Scientist: A tryptophan in a loop near the C-terminus marks a mostly helical site on our target, a DUF4406 domain-containing protein from Veillonella.

The target sequence is: MKLIYVAHPYGGDPDNLENIKKLINDLTIDYPDDYVFISPVPLWEEAYRVMDYMPGMDKCLELLSRCDELWLAHNWHESRGCMIEYGYALGAELPIRYQSNNNRLEFKEWAND

The starting binder, a nanobody, is: QVQLQESGGGLVQAGGSLRLSCAASGRISSTFVFGWFRKAPGKEREFVAAIKWNGDRAYYADSVKGRFAFSRDNAKNTVYLQMNSLKPEDTAVYYCVAMDFEFTNGRFSSFSLYWGQGTQVTVSS

Co-folded model of the target and the binder:
Amino acid sequence: MKLIYVAHPYGGDPDNLENIKKLINDLTIDYPDDYVFISPVPLWEEAYRVMDYMPGMDKCLELLSRCDELWLAHNWHESRGCMIEYGYALGAELPIRYQSNNNRLEFKEWAND
Amino acid sequence: QVQLQESGGGLVQAGGSLRLSCAASGRISSTFVFGWFRKAPGKEREFVAAIKWNGDRAYYADSVKGRFAFSRDNAKNTVYLQMNSLKPEDTAVYYCVAMDFEFTNGRFSSFSLYWGQGTQVTVSS
């Protein structure tokens, strides 16, 4: 099974936390055989709220570096944290997928030229 | 500290071509990542293309692969998006984006994110 890092906007917003938890659960149900989904936000919920931003992001990138793929949730490009994760994955040539529609669990692959 | 200036948008008929330019002013490092995103009325913003400044490999959304080509001119600090076989569905405001990463002793230490103001592309049927 592949370990999938799911990047989702957070910014300390409780609504984003609930959306991340729902997304992880829905993905796990929809892809039961091939993937393990993880997000640092529910994993480190309390610690994430009290950590300094850059050290927190360094830990997120360490986790991401040990995952097999990066999957970007809807509106990921509006989040500084998701942009950092995205840029890291590009530099590390980590496979990336992105969600083009918030109402669907369809994650599209980047197309190579 | 880095500013992005987009140009090359406009009105074109379906099947036509446009070339977007994004000129960067200020310091550009080898770790910069450039990209294009677009926003159409009534649609979510979407990824179009990305390239590392020091790499040859470009990445494209499935909807534009084979029609759009991303390139750069290092002497002018400019990236280009050549858009061929344009469709009405390509109508959007196109944004250039740049990201700069810094690692110190293997640890992530700095991030800068720059967006252009956008350039309108309109494809008539």
């Amino acid at each position: 099974m592949k370990l999938i890092y799911v990047a989702h906007p957070y910014g300390g917003d409780p609504d984003n936390l609930e959306n991340i938890k729902k997304l992880i659960n829905d993905l796990t149900i929809d892809y039961p055989d091939d993937y393990v989904f993880i997000s640092p936000v529910p994993l480190w919920e309390e610690a994430y709220r009290v950590m300094d931003y850059m050290p927190g992001m360094d830990k997120c990138l360490e986790l991401l570096s040990r995952c097999d793929e990066l999957w970007l949730a809807h509106n990921w490009h509006e989040s500084r944290g998701c942009m950092i994760e995205y840029g890291y994955a590009l530099g590390a040539e980590l496979p990336i997928r992105y969600q083009s529609n918030n109402n669907r669990l369809e994650f599209k692959e980047w197309a190579n030229d | 500290q880095v500013q992005l200036q987009e140009s090359g948008g406009g009105l074109v008929q379906a099947g036509g071509s446009l070339r977007l330019s994004c000129a960067a002013s200020g310091r550009i490092s080898s770790t910069f990542v450039f990209g294009w995103f677009r926003k159409a009325p009534g649609k979510e913003r979407e990824f179009v293309a990305a390239i590392k400044w020091n790499g040859d490999r470009a990445y494209y959304a499935d909807s534009v692969k084979g029609r759009f080509a991303f390139s750069r001119d290092n002497a002018k600090n400019t990236v280009y998006l050549q858009m061929n076989s344009l469709k009405p569905e390509d109508t959007a405001v196109y944004y250039c984006v740049a990201m700069d990463f810094e690692f110190t002793n293997g640890r992530f230490s700095s991030f800068s994110l720059y967006w252009g103001q956008g350039t309108q592309v309109t494809v008539s049927s």

Numbering runs sequentially along each chain, without an antibody scheme. How is each candidate judged?

Colleague: Every structure and outcome is a computed prediction, with no lab measurement behind it. Each candidate is compared with the parent sequence, the best design so far.

Scientist: Can I order the binder with K52→V in CDR2 + F101→W + F111→Q in CDR3 without losing binding?

Colleague: No, predicted binding drops. The changes remove a positive charge, enlarge one ring and replace another with a polar amide. Neither design is placed reliably on the target, so contacts can't explain the result.

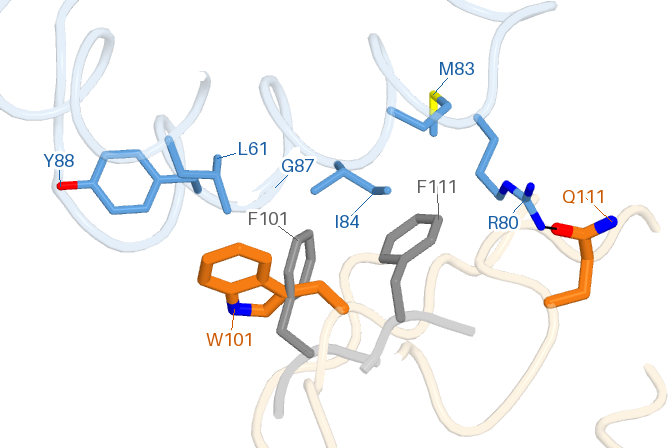
F101→W + F111→Q are shown with target L61, R80, M83, I84 and Y88, with old side chains gray, new ones orange and target residues blue. In every panel, a dashed line is a polar contact in that particular model; a bond that most other predictions lack is treated as absent in the text.

Scientist: If I skip Y59→F + M99→L + L113→E, do I miss a better binder?

Colleague: Yes, it is predicted to bind better and becomes the parent sequence. A credible pose appears, with binder F59 in CDR2 against target L90, W110 and N112. In CDR3, L99 meets target Y86 and E113 meets target M83. The changes arrive together, so none earns individual credit.

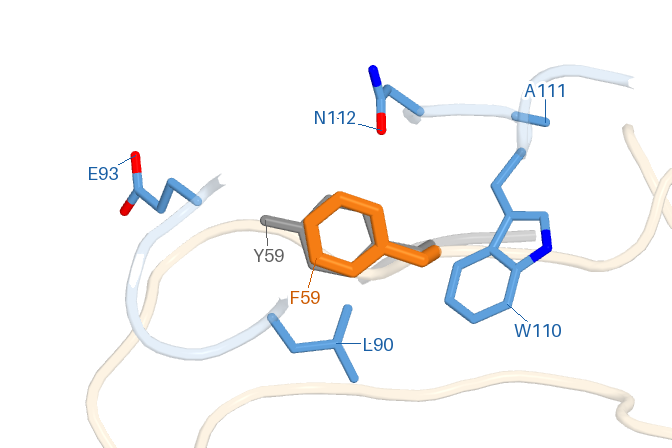
Y59→F is shown with target L90, W110 and N112.

Scientist: Is binding preserved, improved or reduced after R57→N + L99→I + F111→M?

Colleague: Sharply reduced in the prediction, with no dependable pose. In the parent, CDR2's R57 touches target N112, L99 touches target Y86, and F111 lies against target R80, M83 and I84. Isoleucine and methionine remain hydrophobic, so shape may matter, though losing the arginine could also be responsible.

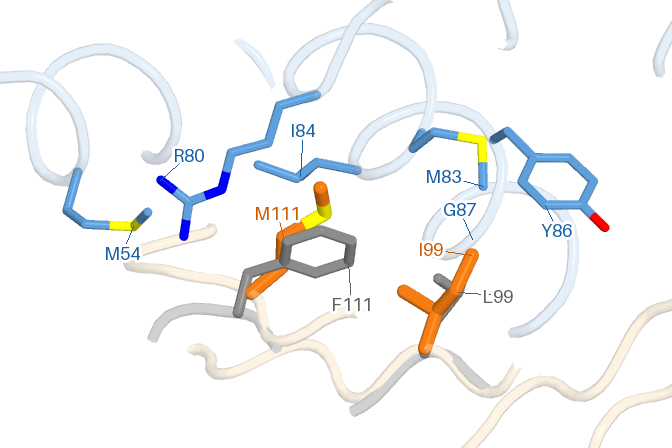
F111→M + L99→I are overlaid on the parent's pose, with target R80, M83, I84 and Y86.

Scientist: Would A50→G + R107→Y + S110→P outcompete the parent sequence?

Colleague: No, it is expected to lose badly, and its placement becomes uncertain. Binder R107 in CDR3 gives up the charge behind its salt bridge to target D58. The parent's A50 only grazes target Y86 and L90, and its S110 grazes target M54, but glycine loosens a backbone and proline restricts it, so either might disturb the fit.

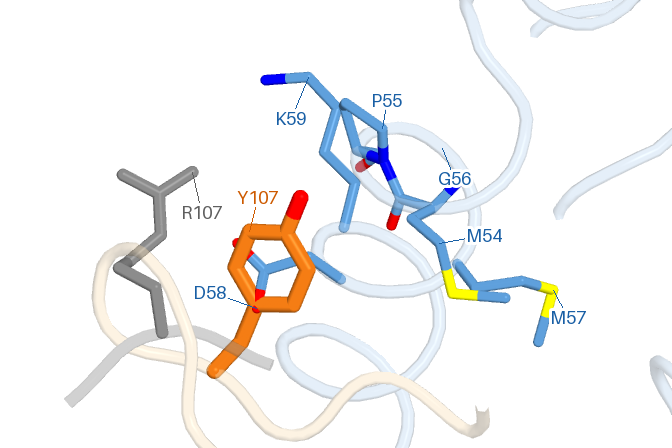
R107→Y is overlaid on the parent's pose, with target M54, M57 and D58.

Scientist: Can I order F59→V alone without worrying about binding?

Colleague: Yes, predicted binding improves, and this becomes the parent sequence. Valine keeps the contact with target W110 and gives up L90 and N112. Next door, binder A58 gains a backbone hydrogen bond to target D113, and binder Y60 reaches target N112. The smaller side chain may let this stretch settle closer to the target's tail.

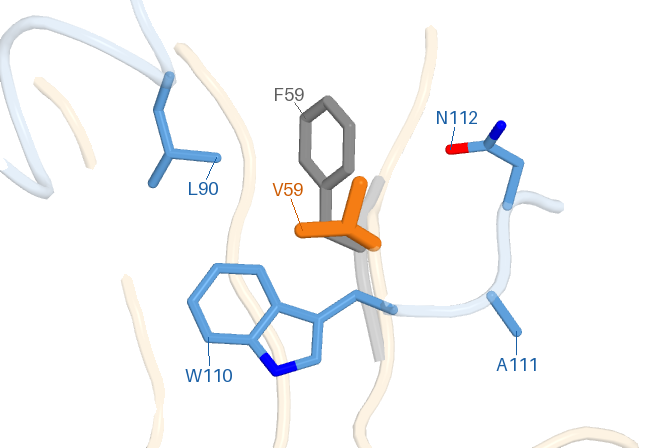
F59→V is shown with target L90, W110 and N112.

Scientist: Would leaving out F108→V + F111→V mean missing a better binder?

Colleague: No, modelled binding falls steeply, and no clear pose remains. In the parent's CDR3, F108 covers target M54, M57, D58, L61 and I84, while F111 covers target R80, M83 and I84. Shrinking both rings at once probably leaves too much of this largely hydrophobic surface uncovered.

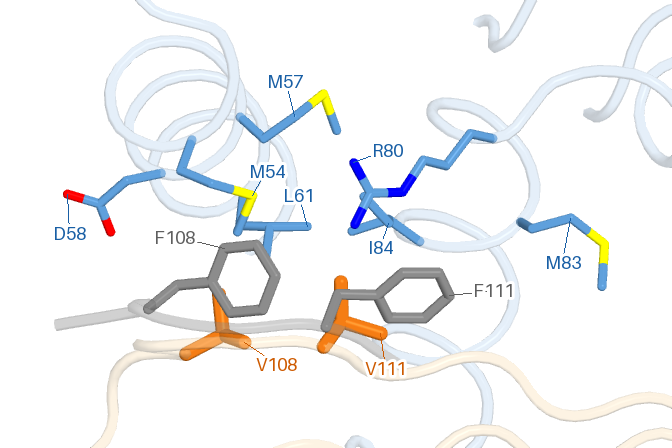
F108→V + F111→V are overlaid on the parent's pose, with target M54, M57, L61, M83 and I84.

Scientist: What happens to binding with E102→R + F108→V?

Colleague: It is predicted to fall a long way, again without a reliable pose. Binder E102 in CDR3 has no lasting target contact, whereas F108 has several. That makes the lost ring a suspect, but the charge reversal could also upset the loop, and this pair can't separate them.

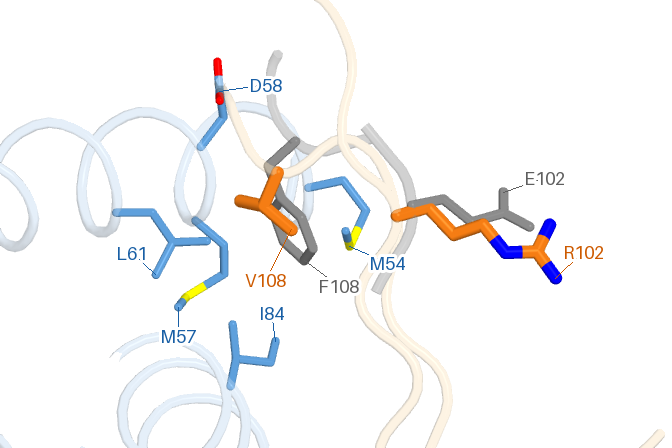
F108→V + E102→R are overlaid on the parent's pose, with target M54, M57, D58 and L61.

Scientist: Would A58→Y + R107→Q + F108→N beat the parent sequence?

Colleague: No, it is predicted to lose heavily and finds no settled position. Glutamine can't keep R107's salt bridge to target D58, and asparagine puts a polar group where F108 meets the target's methionines. Tyrosine adds bulk where the CDR2 backbone bonds to target D113. Any of these could contribute.

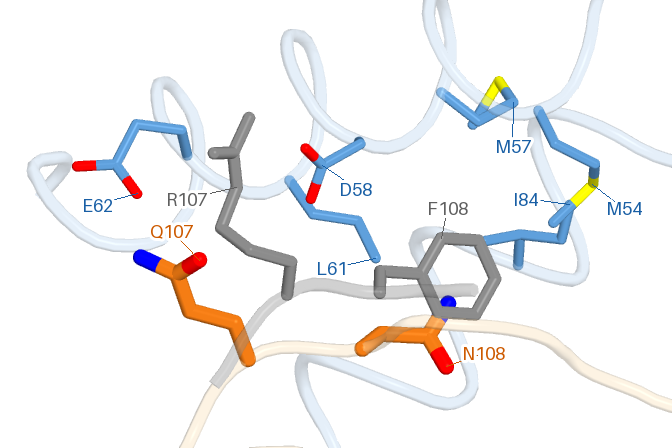
F108→N + R107→Q are overlaid on the parent's pose, with target M54, M57, D58 and L61.

Scientist: Can I order A58→Y + F108→H + F111→W and expect to keep binding?

Colleague: No, computed binding declines. The pose shifts, with binder W111 lying on target M54, M57, L61 and I84 and hydrogen bonding to D58, while binder H108 retains only target L61. Binder Y58 and Y60 lose their backbone bonds to target D113 and A111. Those losses may outweigh a new salt bridge from binder E113 to target R80.

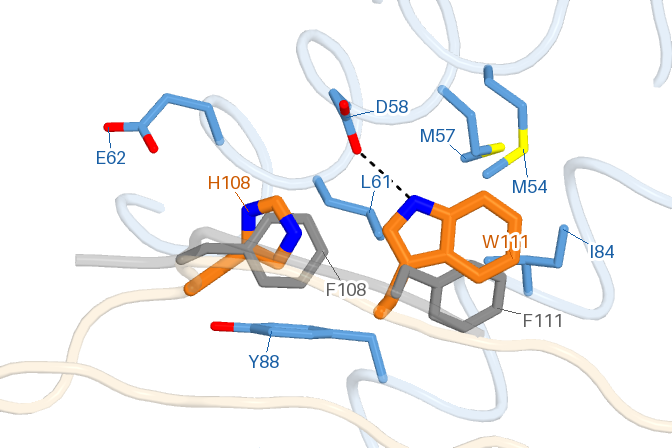
F111→W + F108→H are shown with target M54, M57, D58 and L61, with the old binder overlaid on the new pose.

Scientist: If I drop T31→N + V59→Q + F103→Y from the panel, do I miss anything?

Colleague: Yes, it binds better in the prediction and becomes the parent sequence. Binder Q59 still rests on target W110 and adds a hydrogen bond to Y86. Binder Y103 keeps the CDR3 contact with target Y88, and N31 in CDR1 has no steady partner. Elsewhere, binder K52 gains a salt bridge to target E93, while backbone bonds to target A111 and D113 are lost. The new polar pairings plausibly help, but no change is isolated.

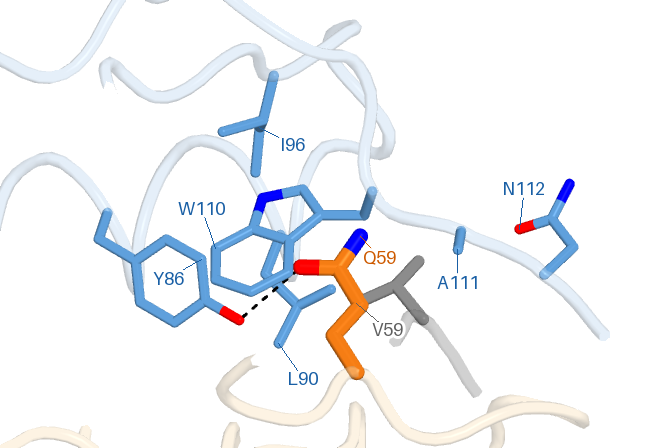
V59→Q is shown with target Y86, L90 and W110.

Scientist: Does F101→Y + F108→N + S110→G preserve, improve or reduce binding?

Colleague: It greatly reduces predicted binding, which the contacts explain poorly. Binder Y101 keeps target L61, G87 and Y88 and adds hydrogen bonds to the I84 and Y88 backbone. Binder N108 touches target L61 and Y88, as F108 does in this parent. Binder G110 no longer brushes target D58, and binder V97 and L99 lose target M83 and I84. Burying polar groups here may cost more than the new bonds repay.

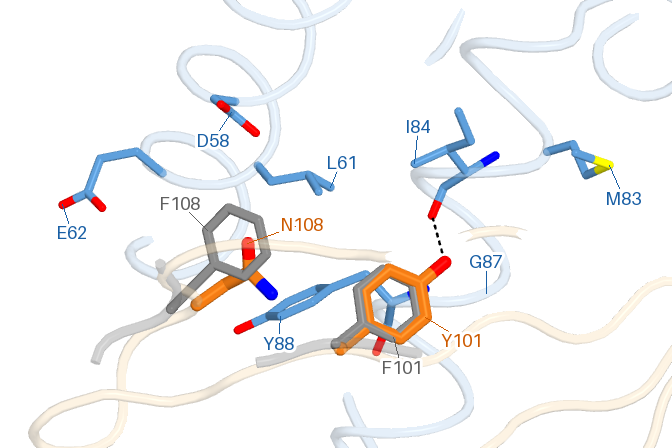
F101→Y + F108→N are shown with target L61, I84, G87 and Y88.

Scientist: Would Q59→V + Y103→L + F111→D outcompete the parent sequence?

Colleague: No, it is modelled as far weaker, with no trustworthy pose. In this parent, F111 sits on target M54, M57, L61 and I84, where a charged aspartate is probably costly. The binder also loses the amide that bonds to target Y86 and the ring against Y88, so blame may be shared.

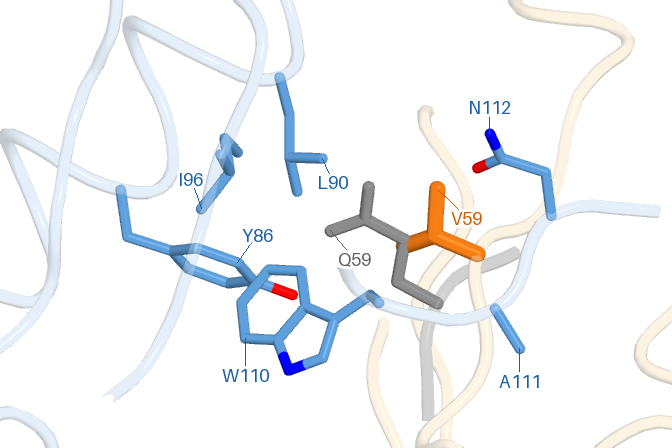
Q59→V is shown with target Y86, L90 and W110.

Scientist: Is A50→W + K52→V safe to order?

Colleague: No, expected binding drops sharply. In CDR2, W50 extends alanine's contact with target Y86 to G87 and L90. Binder V52 touches target L90 but loses lysine's salt bridge to target E93 and hydrogen bond to the G91 backbone. Extra hydrophobic contact apparently can't replace those bonds, or the tryptophan crowds the interface.

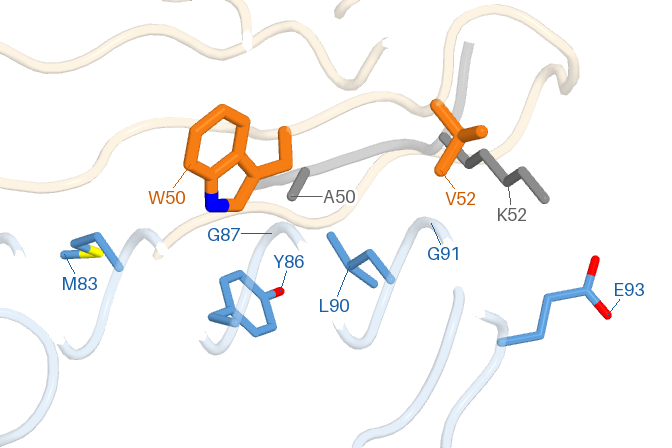
A50→W + K52→V are shown with target Y86, L90, G91 and E93.

Scientist: Would omitting F101→R + F108→V + S109→Y cost me a better binder?

Colleague: No, predicted binding is much weaker and the pose is unresolved. Arginine brings a charge to where binder F101 meets target L61, G87 and Y88, a likely mismatch. Binder 108 shrinks too, and 109, which has no steady partner in the parent, grows, so the cause stays open.

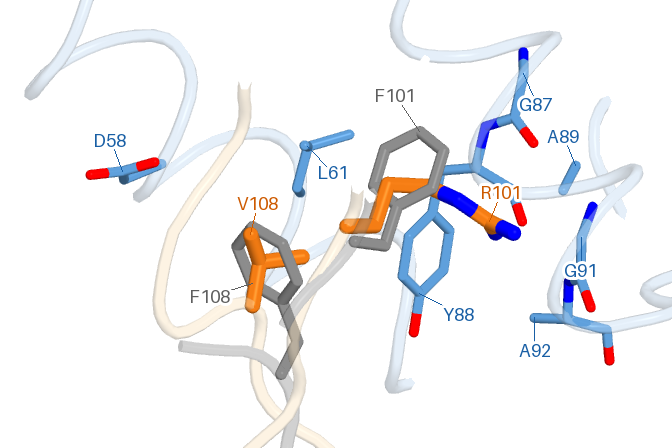
F101→R + F108→V are overlaid on the parent's pose, with target L61, G87 and Y88.

Scientist: How does binding fare after N105→G + F111→W?

Colleague: It is predicted to stay about the same, so the parent sequence stands. CDR3 position 105 has no stable contact either way. Binder W111 covers the same hydrophobic patch as phenylalanine and adds a hydrogen bond to target D58, while binder F101 loses target L61. The patch seems to accept either ring.

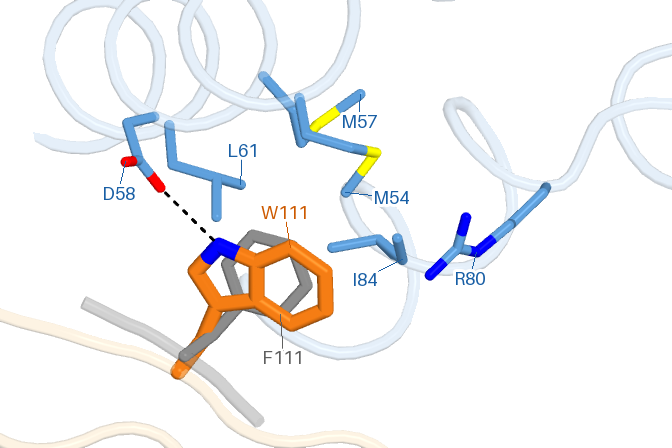
F111→W is shown with target M54, M57, D58, L61 and I84.

Scientist: Would F108→V + S110→G outcompete the parent sequence?

Colleague: Plausibly yes. Predicted binding improves, and both changes are kept. Binder V108 retains target L61 and Y88, and G110, like serine, only skims target D58. In the framework, F37 gains contact with target H77, and D62 forms a salt bridge to target K108, perhaps through a small resettling. Both changes also appear in losing candidates, so a poor combination doesn't condemn each member.

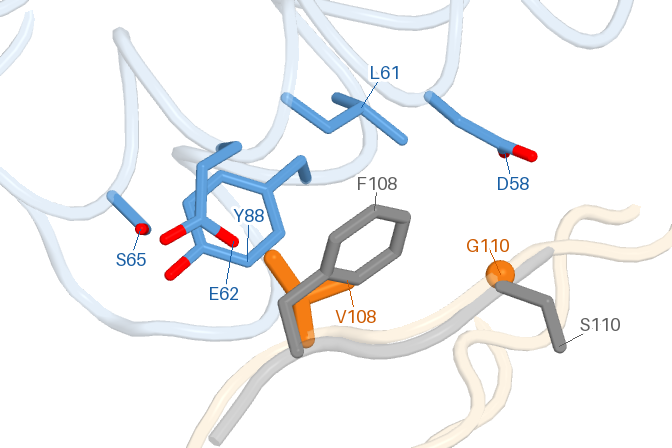
F108→V + S110→G are shown with target D58, L61 and Y88.

Scientist: Which design is best overall?

Colleague: That one, carrying T31→N + Y59→Q + M99→L + F103→Y + F108→V + S110→G + L113→E. It is predicted to bind far better than the start, with moderate confidence in the interface.

Its sequence is: QVQLQESGGGLVQAGGSLRLSCAASGRISSNFVFGWFRKAPGKEREFVAAIKWNGDRAQYADSVKGRFAFSRDNAKNTVYLQMNSLKPEDTAVYYCVALDFEYTNGRVSGFSEYWGQGTQVTVSS

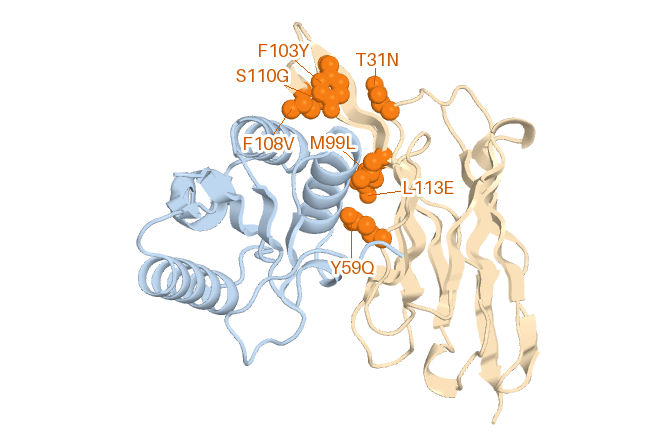
The final complex shows the target in pale blue and the binder in pale orange, with side chains that differ from the start as orange spheres.

Scientist: What does this target want from a binder?

Colleague: The predictions favor a hydrophobic CDR3 face on the target's helices. That means an aromatic ring at binder 111 for target M54, M57, L61 and I84, with binder F101 and Y103 against target Y88 and binder L99 on target I84. Valine suffices at binder 108 in the final setting. Framework F37, F47 and W115 add packing around target W76 and M83.

Around that core, the predictions favor polar partners: binder K52 for target E93, binder E113 for target R80, and binder D62 for target K108. At binder 59, glutamine both rests on target W110 and bonds to Y86.

They disfavor combinations that put charged or small polar residues at binder 101, 108 or 111, shrink 108 and 111 together, or enlarge 50 while removing K52. Those warnings come from grouped changes, so each is less certain for a single position.